Biochemist: The target is the antirestriction protein from Enterobacterales: MNHSTKSAITMELVPDEQRLDFWFNHFGAVKGWVTFEVVIFTTMGQFCDEYHGGYWEYGVLSNGGAFIYPDINMDTLTLFNMHNCNEATMSQEAAGIAVCLILYSIWSFQTESEVMCERFYQLRDYASQHSESNAIFHLID

The starting nanobody, numbered sequentially along its chain, is: QLQLVESGGGLVQAGGSMRLSCAASRNTFLIVVGWHRQAPGKQRELVAKINDGGTDYADSVKGRFTISRDNTKNTVYLQMNSLKVEDTAVYYCAAENPYLGDEYWGQGTQVTVSS

The two are predicted to dock like this:
Amino acid sequence: MNHSTKSAITMELVPDEQRLDFWFNHFGAVKGWVTFEVVIFTTMGQFCDEYHGGYWEYGVLSNGGAFIYPDINMDTLTLFNMHNCNEATMSQEAAGIAVCLILYSIWSFQTESEVMCERFYQLRDYASQHSESNAIFHLID
Amino acid sequence: QLQLVESGGGLVQAGGSMRLSCAASRNTFLIVVGWHRQAPGKQRELVAKINDGGTDYADSVKGRFTISRDNTKNTVYLQMNSLKVEDTAVYYCAAENPYLGDEYWGQGTQVTVSS
């Protein structure tokens, strides 16, 4: 029998000149995609008292996934999830992953889009290999 | 619009085993799924629940029942071992989405344990 091997998922930042197309390129088939960015920003503010807006990075994953995270010159962010009462401290990238996973799960459920479900699983798989996977899943589960 | 369909119930002798299945119509990631039961004339009670953080059981079934999940089939299982007559009930699968606040219930499956 062949042994399965774990393939590492890599993340690449989207250059500034390509950011305008990010949401359309990765989520354009999903109903309501034009609101996704604003809802992510709003949700981060709801989960994180330290967040007051700022710059975000846009990431694409080697498995086809895509997400965003804050880049506001903080070593860590502490997030509280009012839906399950869990709290976790994590890097800015991990915070973006966590908020995006919550929203991608909700949107996959509301839109019934196979693309949205695929984006959720792609990001979930990246989160599972992430060094902060325990903090991420503690916050969102 | 999450639909839950239970199966696997029936008649079983005391000391026997039975596995219940709860098939979900779509993924249940980040949704809490559980089994409840209601015996005649009694209130519905939680038996077991599962999320990605772990499992939880009613005291009356600990060590005898095991809840598990197969995400590739969108199915949650309840393995019931060492069954007792007092386990006789209608067993319901339920799911709670903490982010949307919705609850979903199956129609139930009868488990009858005879002595």

Structural biologist: All structures and effects on binding here are computed predictions, not measurements.

Biochemist: What does Y99W in the binder's CDR3 do?

Structural biologist: It brings a large predicted loss. Y99 hydrogen-bonds to target N81 and the I140 backbone while resting against H83, I102 and I106. The candidate cannot be placed reliably, perhaps because tryptophan is bulkier and lacks the hydroxyl.

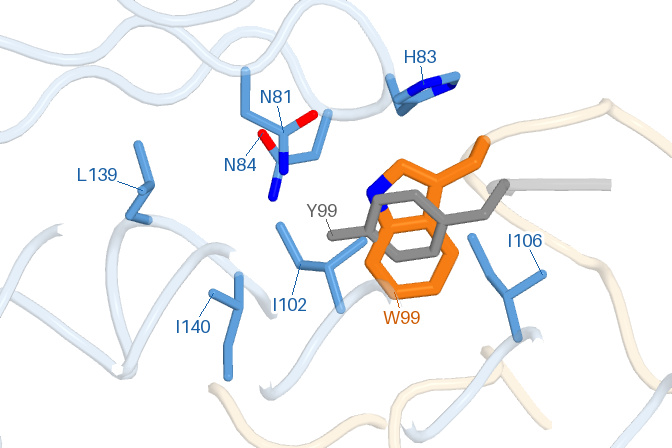
Y99W overlaid on the earlier pose near target N81, H83 and I140, with the old side chain gray, the new orange and target residues blue. Here and below, any dashes link polar atoms that lie close in one sampled model; only those that persist from model to model count as bonds in the text.

Biochemist: And G53R, in CDR2?

Structural biologist: Predicted binding is sharply reduced. Glycine only grazes target D141, and with arginine no dependable pose emerges, so the contacts offer little explanation.

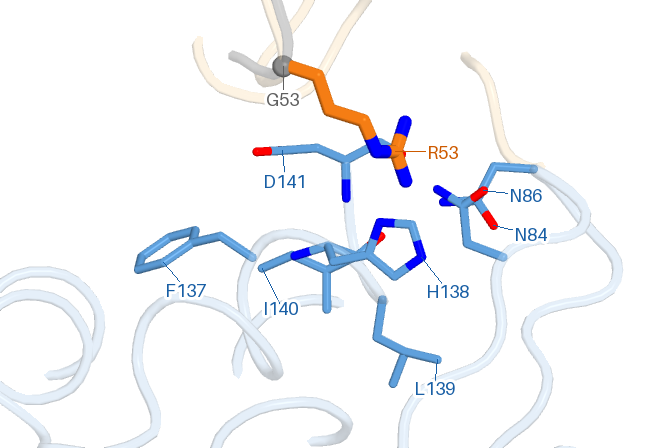
G53R overlaid on the earlier pose near target F137 and D141.

Biochemist: What about D52E/P98Q, spanning CDR2 and CDR3?

Structural biologist: That is a predicted gain, and becomes the incumbent. D52 sat near the like-charged target D141. The longer E52 forms a salt bridge with target R124 and a backbone hydrogen bond to D141. Q98 keeps proline's backbone bond to target H83. Better charge pairing may help, but neither substitution is tested alone.

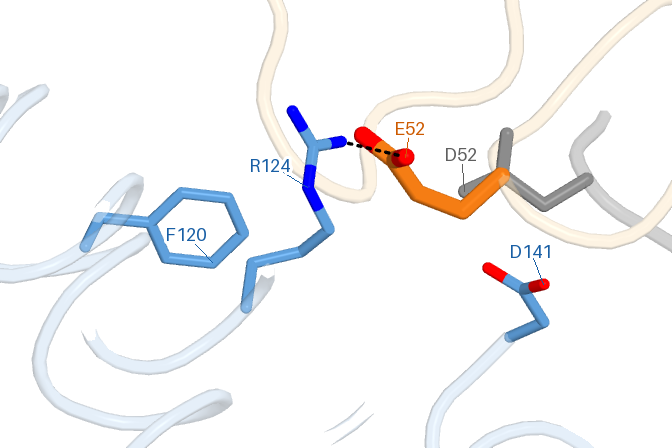
D52E beside target F120, R124 and D141.

Biochemist: How does N27Q/Y99I fare?

Structural biologist: It is expected to be a much weaker binder, with no trustworthy pose. N27 in CDR1 only brushes target S108, F109 and C117. Losing Y99's ring and hydrogen bonds seems the likelier cause, though the two effects cannot be separated.

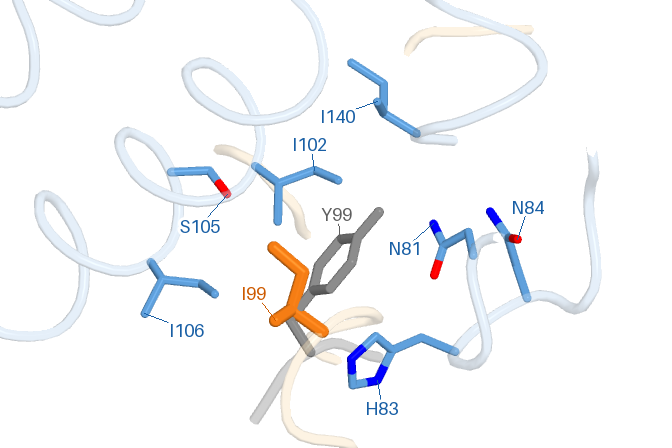
Y99I overlaid on the earlier pose near target N81, H83 and I102.

Biochemist: What happens with N97F in CDR3?

Structural biologist: Predicted binding is reduced. Asparagine hardly reaches target F109, whereas phenylalanine lies against it and I106. However, binder L30 loses target I102, and binder E52 loses its backbone bond to D141, suggesting that the ring fits at other residues' expense.

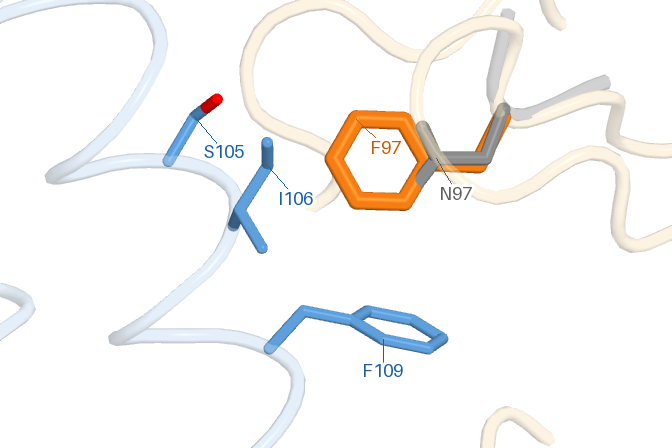
N97F with target S105, I106 and F109.

Biochemist: And G54R in CDR2?

Structural biologist: Predicted binding is improved, so R54 is carried forward. Glycine had no steady contact, and arginine only skims target N86 and D141. A positive charge near that acidic chain end may help, but such light contacts do not settle it.

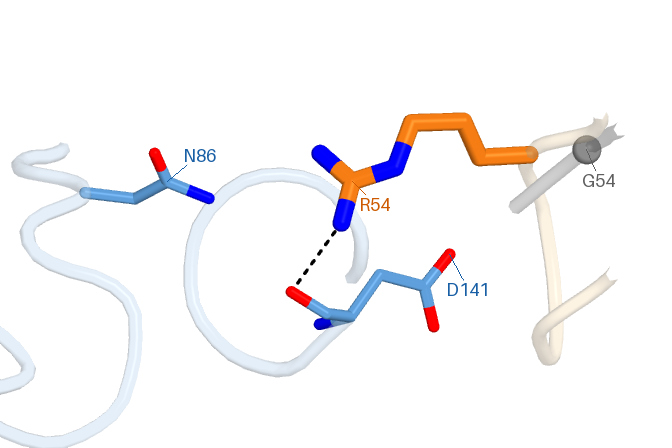
G54R near target N86 and D141.

Biochemist: What does G53R do on this incumbent?

Structural biologist: Here it gives a predicted gain and is kept. G53 by now has a backbone hydrogen bond to target D141. Arginine retains it, adds hydrogen bonds to target N134 and the S133 backbone, and leans on F137. The same substitution was a large predicted loss earlier, so the intervening changes may have positioned the loop to accept it.

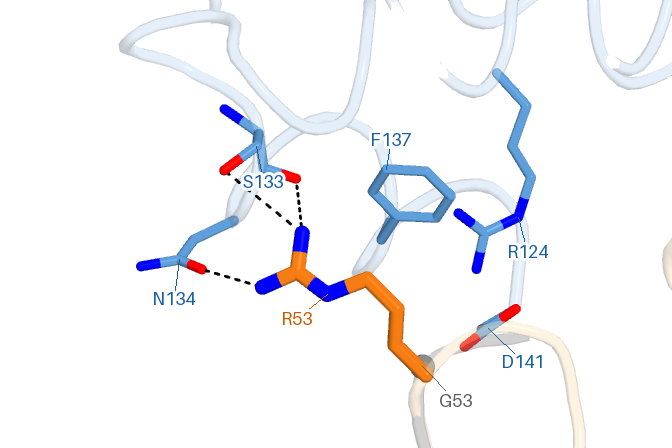
G53R among target S133, N134, F137 and D141.

Biochemist: How about F29S in CDR1?

Structural biologist: The predicted loss is large. F29 covers target S105, S108, C117, F120 and Y121, while little, polar serine scarcely meets Y121. The pose shifts, and binder L30 leaves target I102 and I140. New contacts, including a salt bridge from binder R54 to D141, apparently cannot compensate.

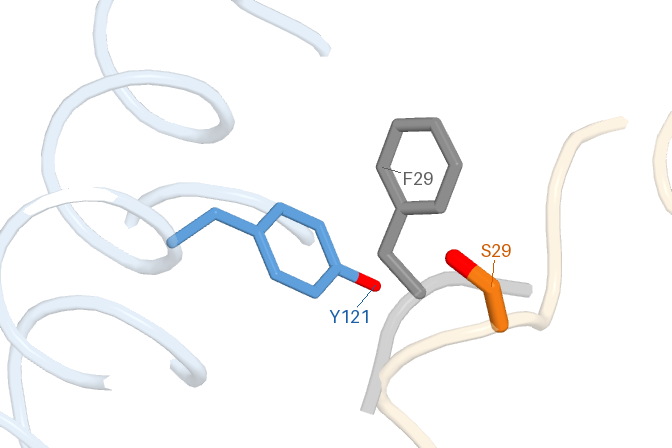
F29S near target Y121, with the old binder overlaid on the new pose.

Biochemist: What about E52D/Q98P, restoring those starting residues?

Structural biologist: Predicted binding is greatly reduced. The salt bridge to target R124 and backbone bond to H83 survive, but D52 lacks glutamate's contacts with target F137 and D141, and binder F29 and N51 lose packing. The salt bridge alone seems insufficient, though either substitution could contribute.

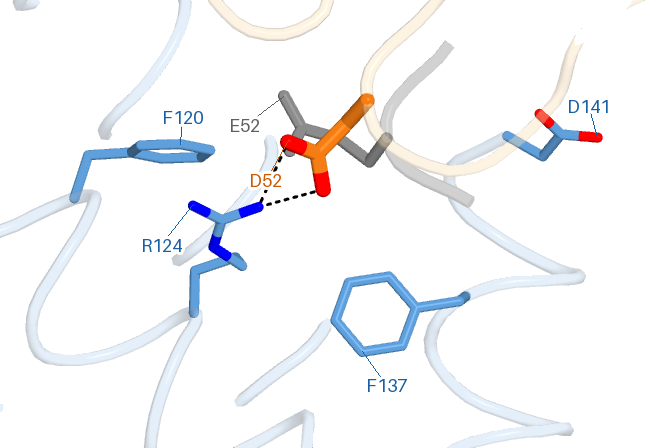
E52D beside target R124, F137 and D141.

Biochemist: And N51S in CDR2?

Structural biologist: Predicted binding is essentially unchanged, and the incumbent stays. Serine replaces packing against target D141 with a hydrogen bond, while binder R54 loses a backbone bond it has acquired to that residue, plausibly an even trade.

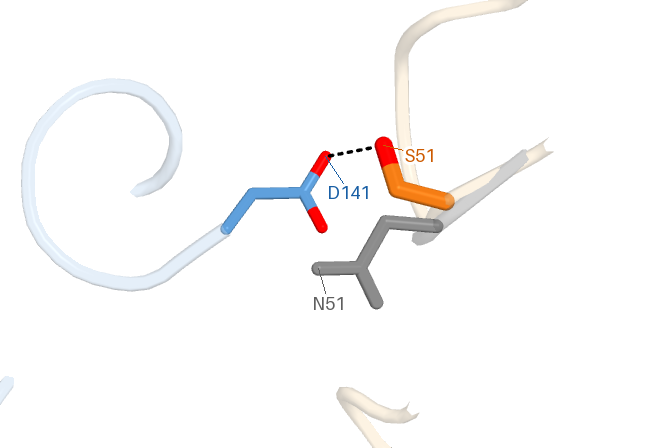
N51S next to target D141.

Biochemist: What does Q98N do in CDR3?

Structural biologist: This candidate is expected to be a weaker binder. The shorter residue keeps the backbone bond to target H83, but binder R54 loses its backbone bond to D141. That also happens with N51S at no apparent cost, so the cause is unclear.

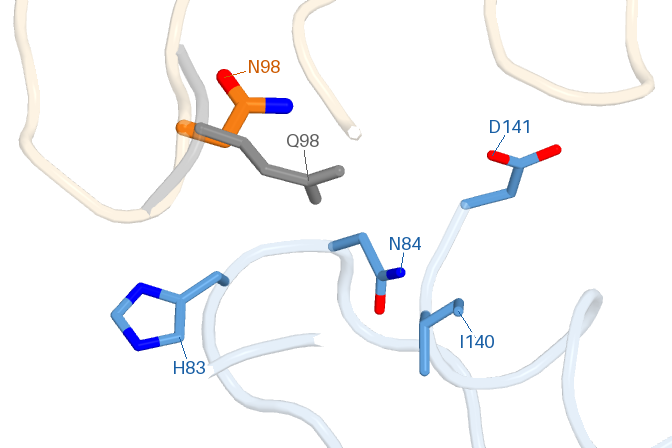
Q98N with target H83, N84 and D141.

Biochemist: And N51H?

Structural biologist: It leaves predicted binding about level, so N51 stays. Histidine makes less contact with target D141 and binder R54's backbone bond goes, while binder Q98 gains packing against target H83, possibly offsetting this.

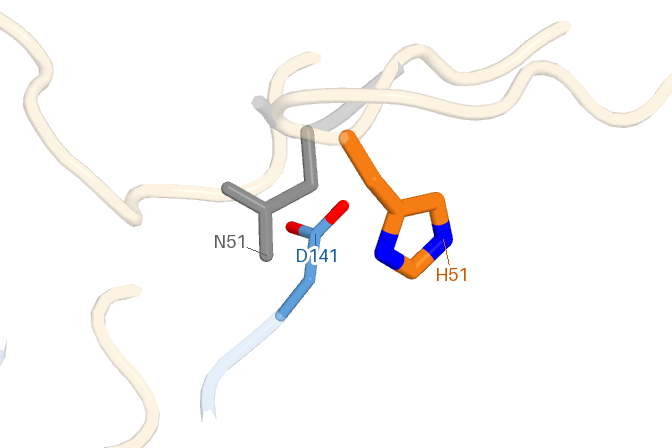
N51H next to target D141.

Biochemist: How does L30F in CDR1 fare?

Structural biologist: It produces a large predicted loss. Leucine nestles against target I102, S105, F120 and I140. Phenylalanine exchanges I102 for L101, and binder R54's backbone bond again disappears. Both side chains are hydrophobic, so shape probably matters here.

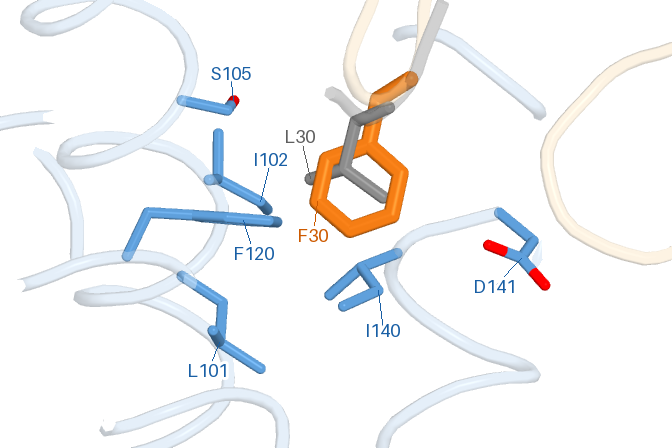
L30F among target L101, I102, F120 and I140.

Biochemist: What about L30V/E52N?

Structural biologist: Predicted binding is strongly reduced, and the placement becomes uncertain. Valine shortens the reach toward target I102 and I140, while asparagine removes the charge paired with target R124. Either or both could be responsible.

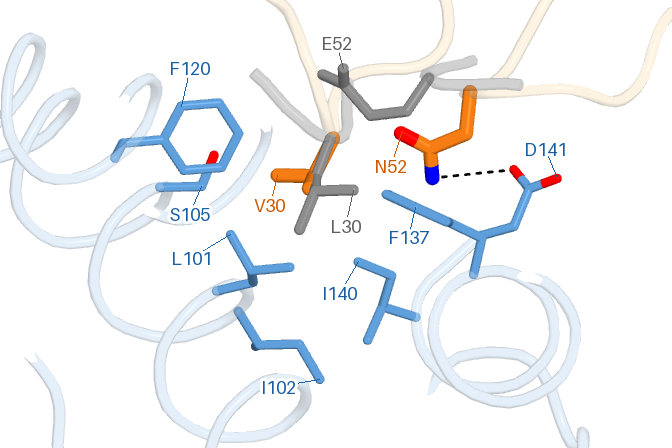
L30V/E52N with target I102, F120, F137 and D141.

Biochemist: And F29M?

Structural biologist: Predicted binding is roughly unchanged, and the incumbent keeps F29. Methionine touches the same target residues as phenylalanine. Taken with serine's result, this suggests that hydrophobic bulk matters more than aromaticity.

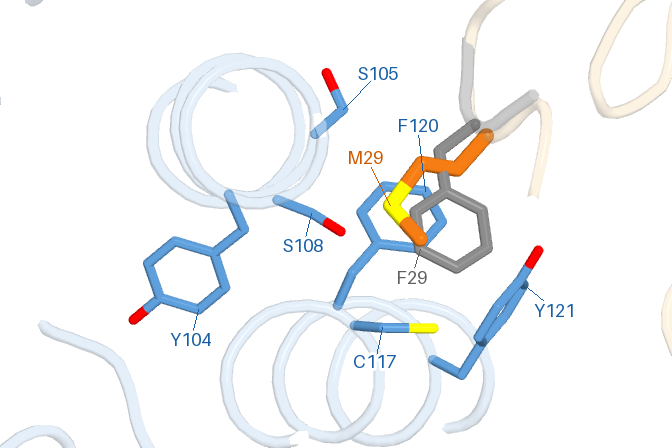
F29M against target S105, S108, C117, F120 and Y121.

Biochemist: What happens with E52N/Y99F?

Structural biologist: Expect a much weaker binder, for which no convincing pose is found. Position 52 loses the charge facing target R124, and position 99 keeps its ring but loses the hydroxyl that can bond to target N81 and I140. The pairing prevents blaming either alone.

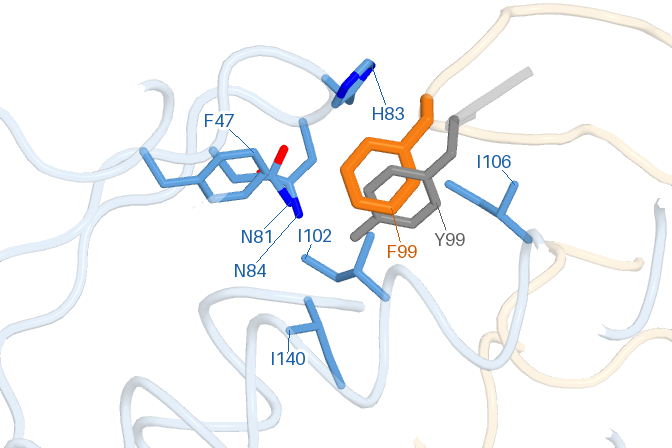
Y99F overlaid on the earlier pose near target N81, H83 and I140.

Biochemist: And N51P?

Structural biologist: A large predicted loss follows. Proline still contacts target D141, but binder E52 moves off target F137 onto D141, and binder R53 loses its hydrogen bond to N134. Since serine and histidine are tolerated, proline's constrained backbone may distort the loop.

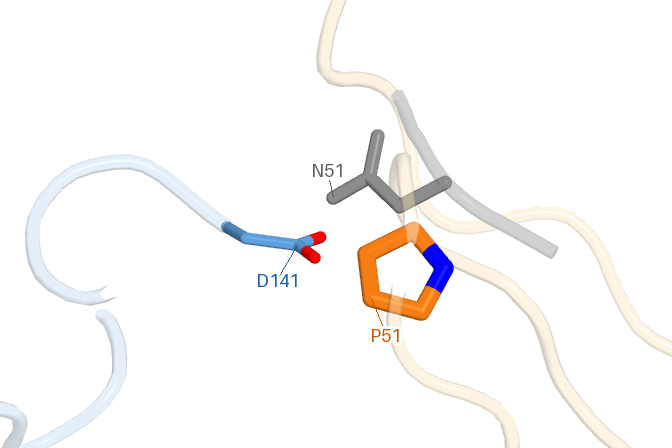
N51P next to target D141.

Biochemist: Which design comes out best overall?

Structural biologist: The incumbent carrying D52E/G53R/G54R/P98Q, which has a confidently modelled interface and is expected to be a much stronger binder than the start: QLQLVESGGGLVQAGGSMRLSCAASRNTFLIVVGWHRQAPGKQRELVAKINERRTDYADSVKGRFTISRDNTKNTVYLQMNSLKVEDTAVYYCAAENQYLGDEYWGQGTQVTVSS

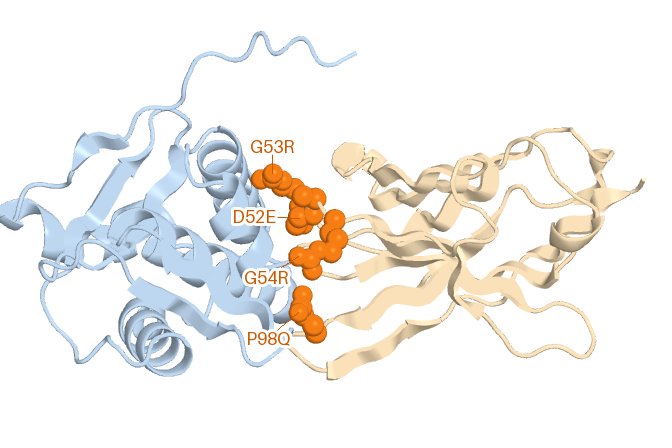
The final complex, with the target pale blue, the binder pale orange and the D52E/G53R/G54R/P98Q side chains as orange spheres.

Biochemist: So what does this target want from a binder?

Structural biologist: The predictions favor hydrophobic cover for its helices. That means a bulky nonpolar residue, phenylalanine or methionine, at binder position 29 against target F120 and Y121, and leucine at 30 against I102 and I140. Tyrosine at binder position 99 combines packing with hydrogen bonds, and every candidate replacing it is a large predicted loss. Binder L2, I31, L100 and Y104 surround target F109, and binder R26 pairs with target E112, though none of these is varied.

Around target R124 and D141, the predictions favor glutamate at binder position 52, alongside glutamine at 98, and arginines at 54 and 53, the latter helping only once the others are present. Binder position 51 accepts asparagine, serine or histidine. They argue against proline there, serine at 29, phenylalanine at 30 or 97, and asparagine at 98.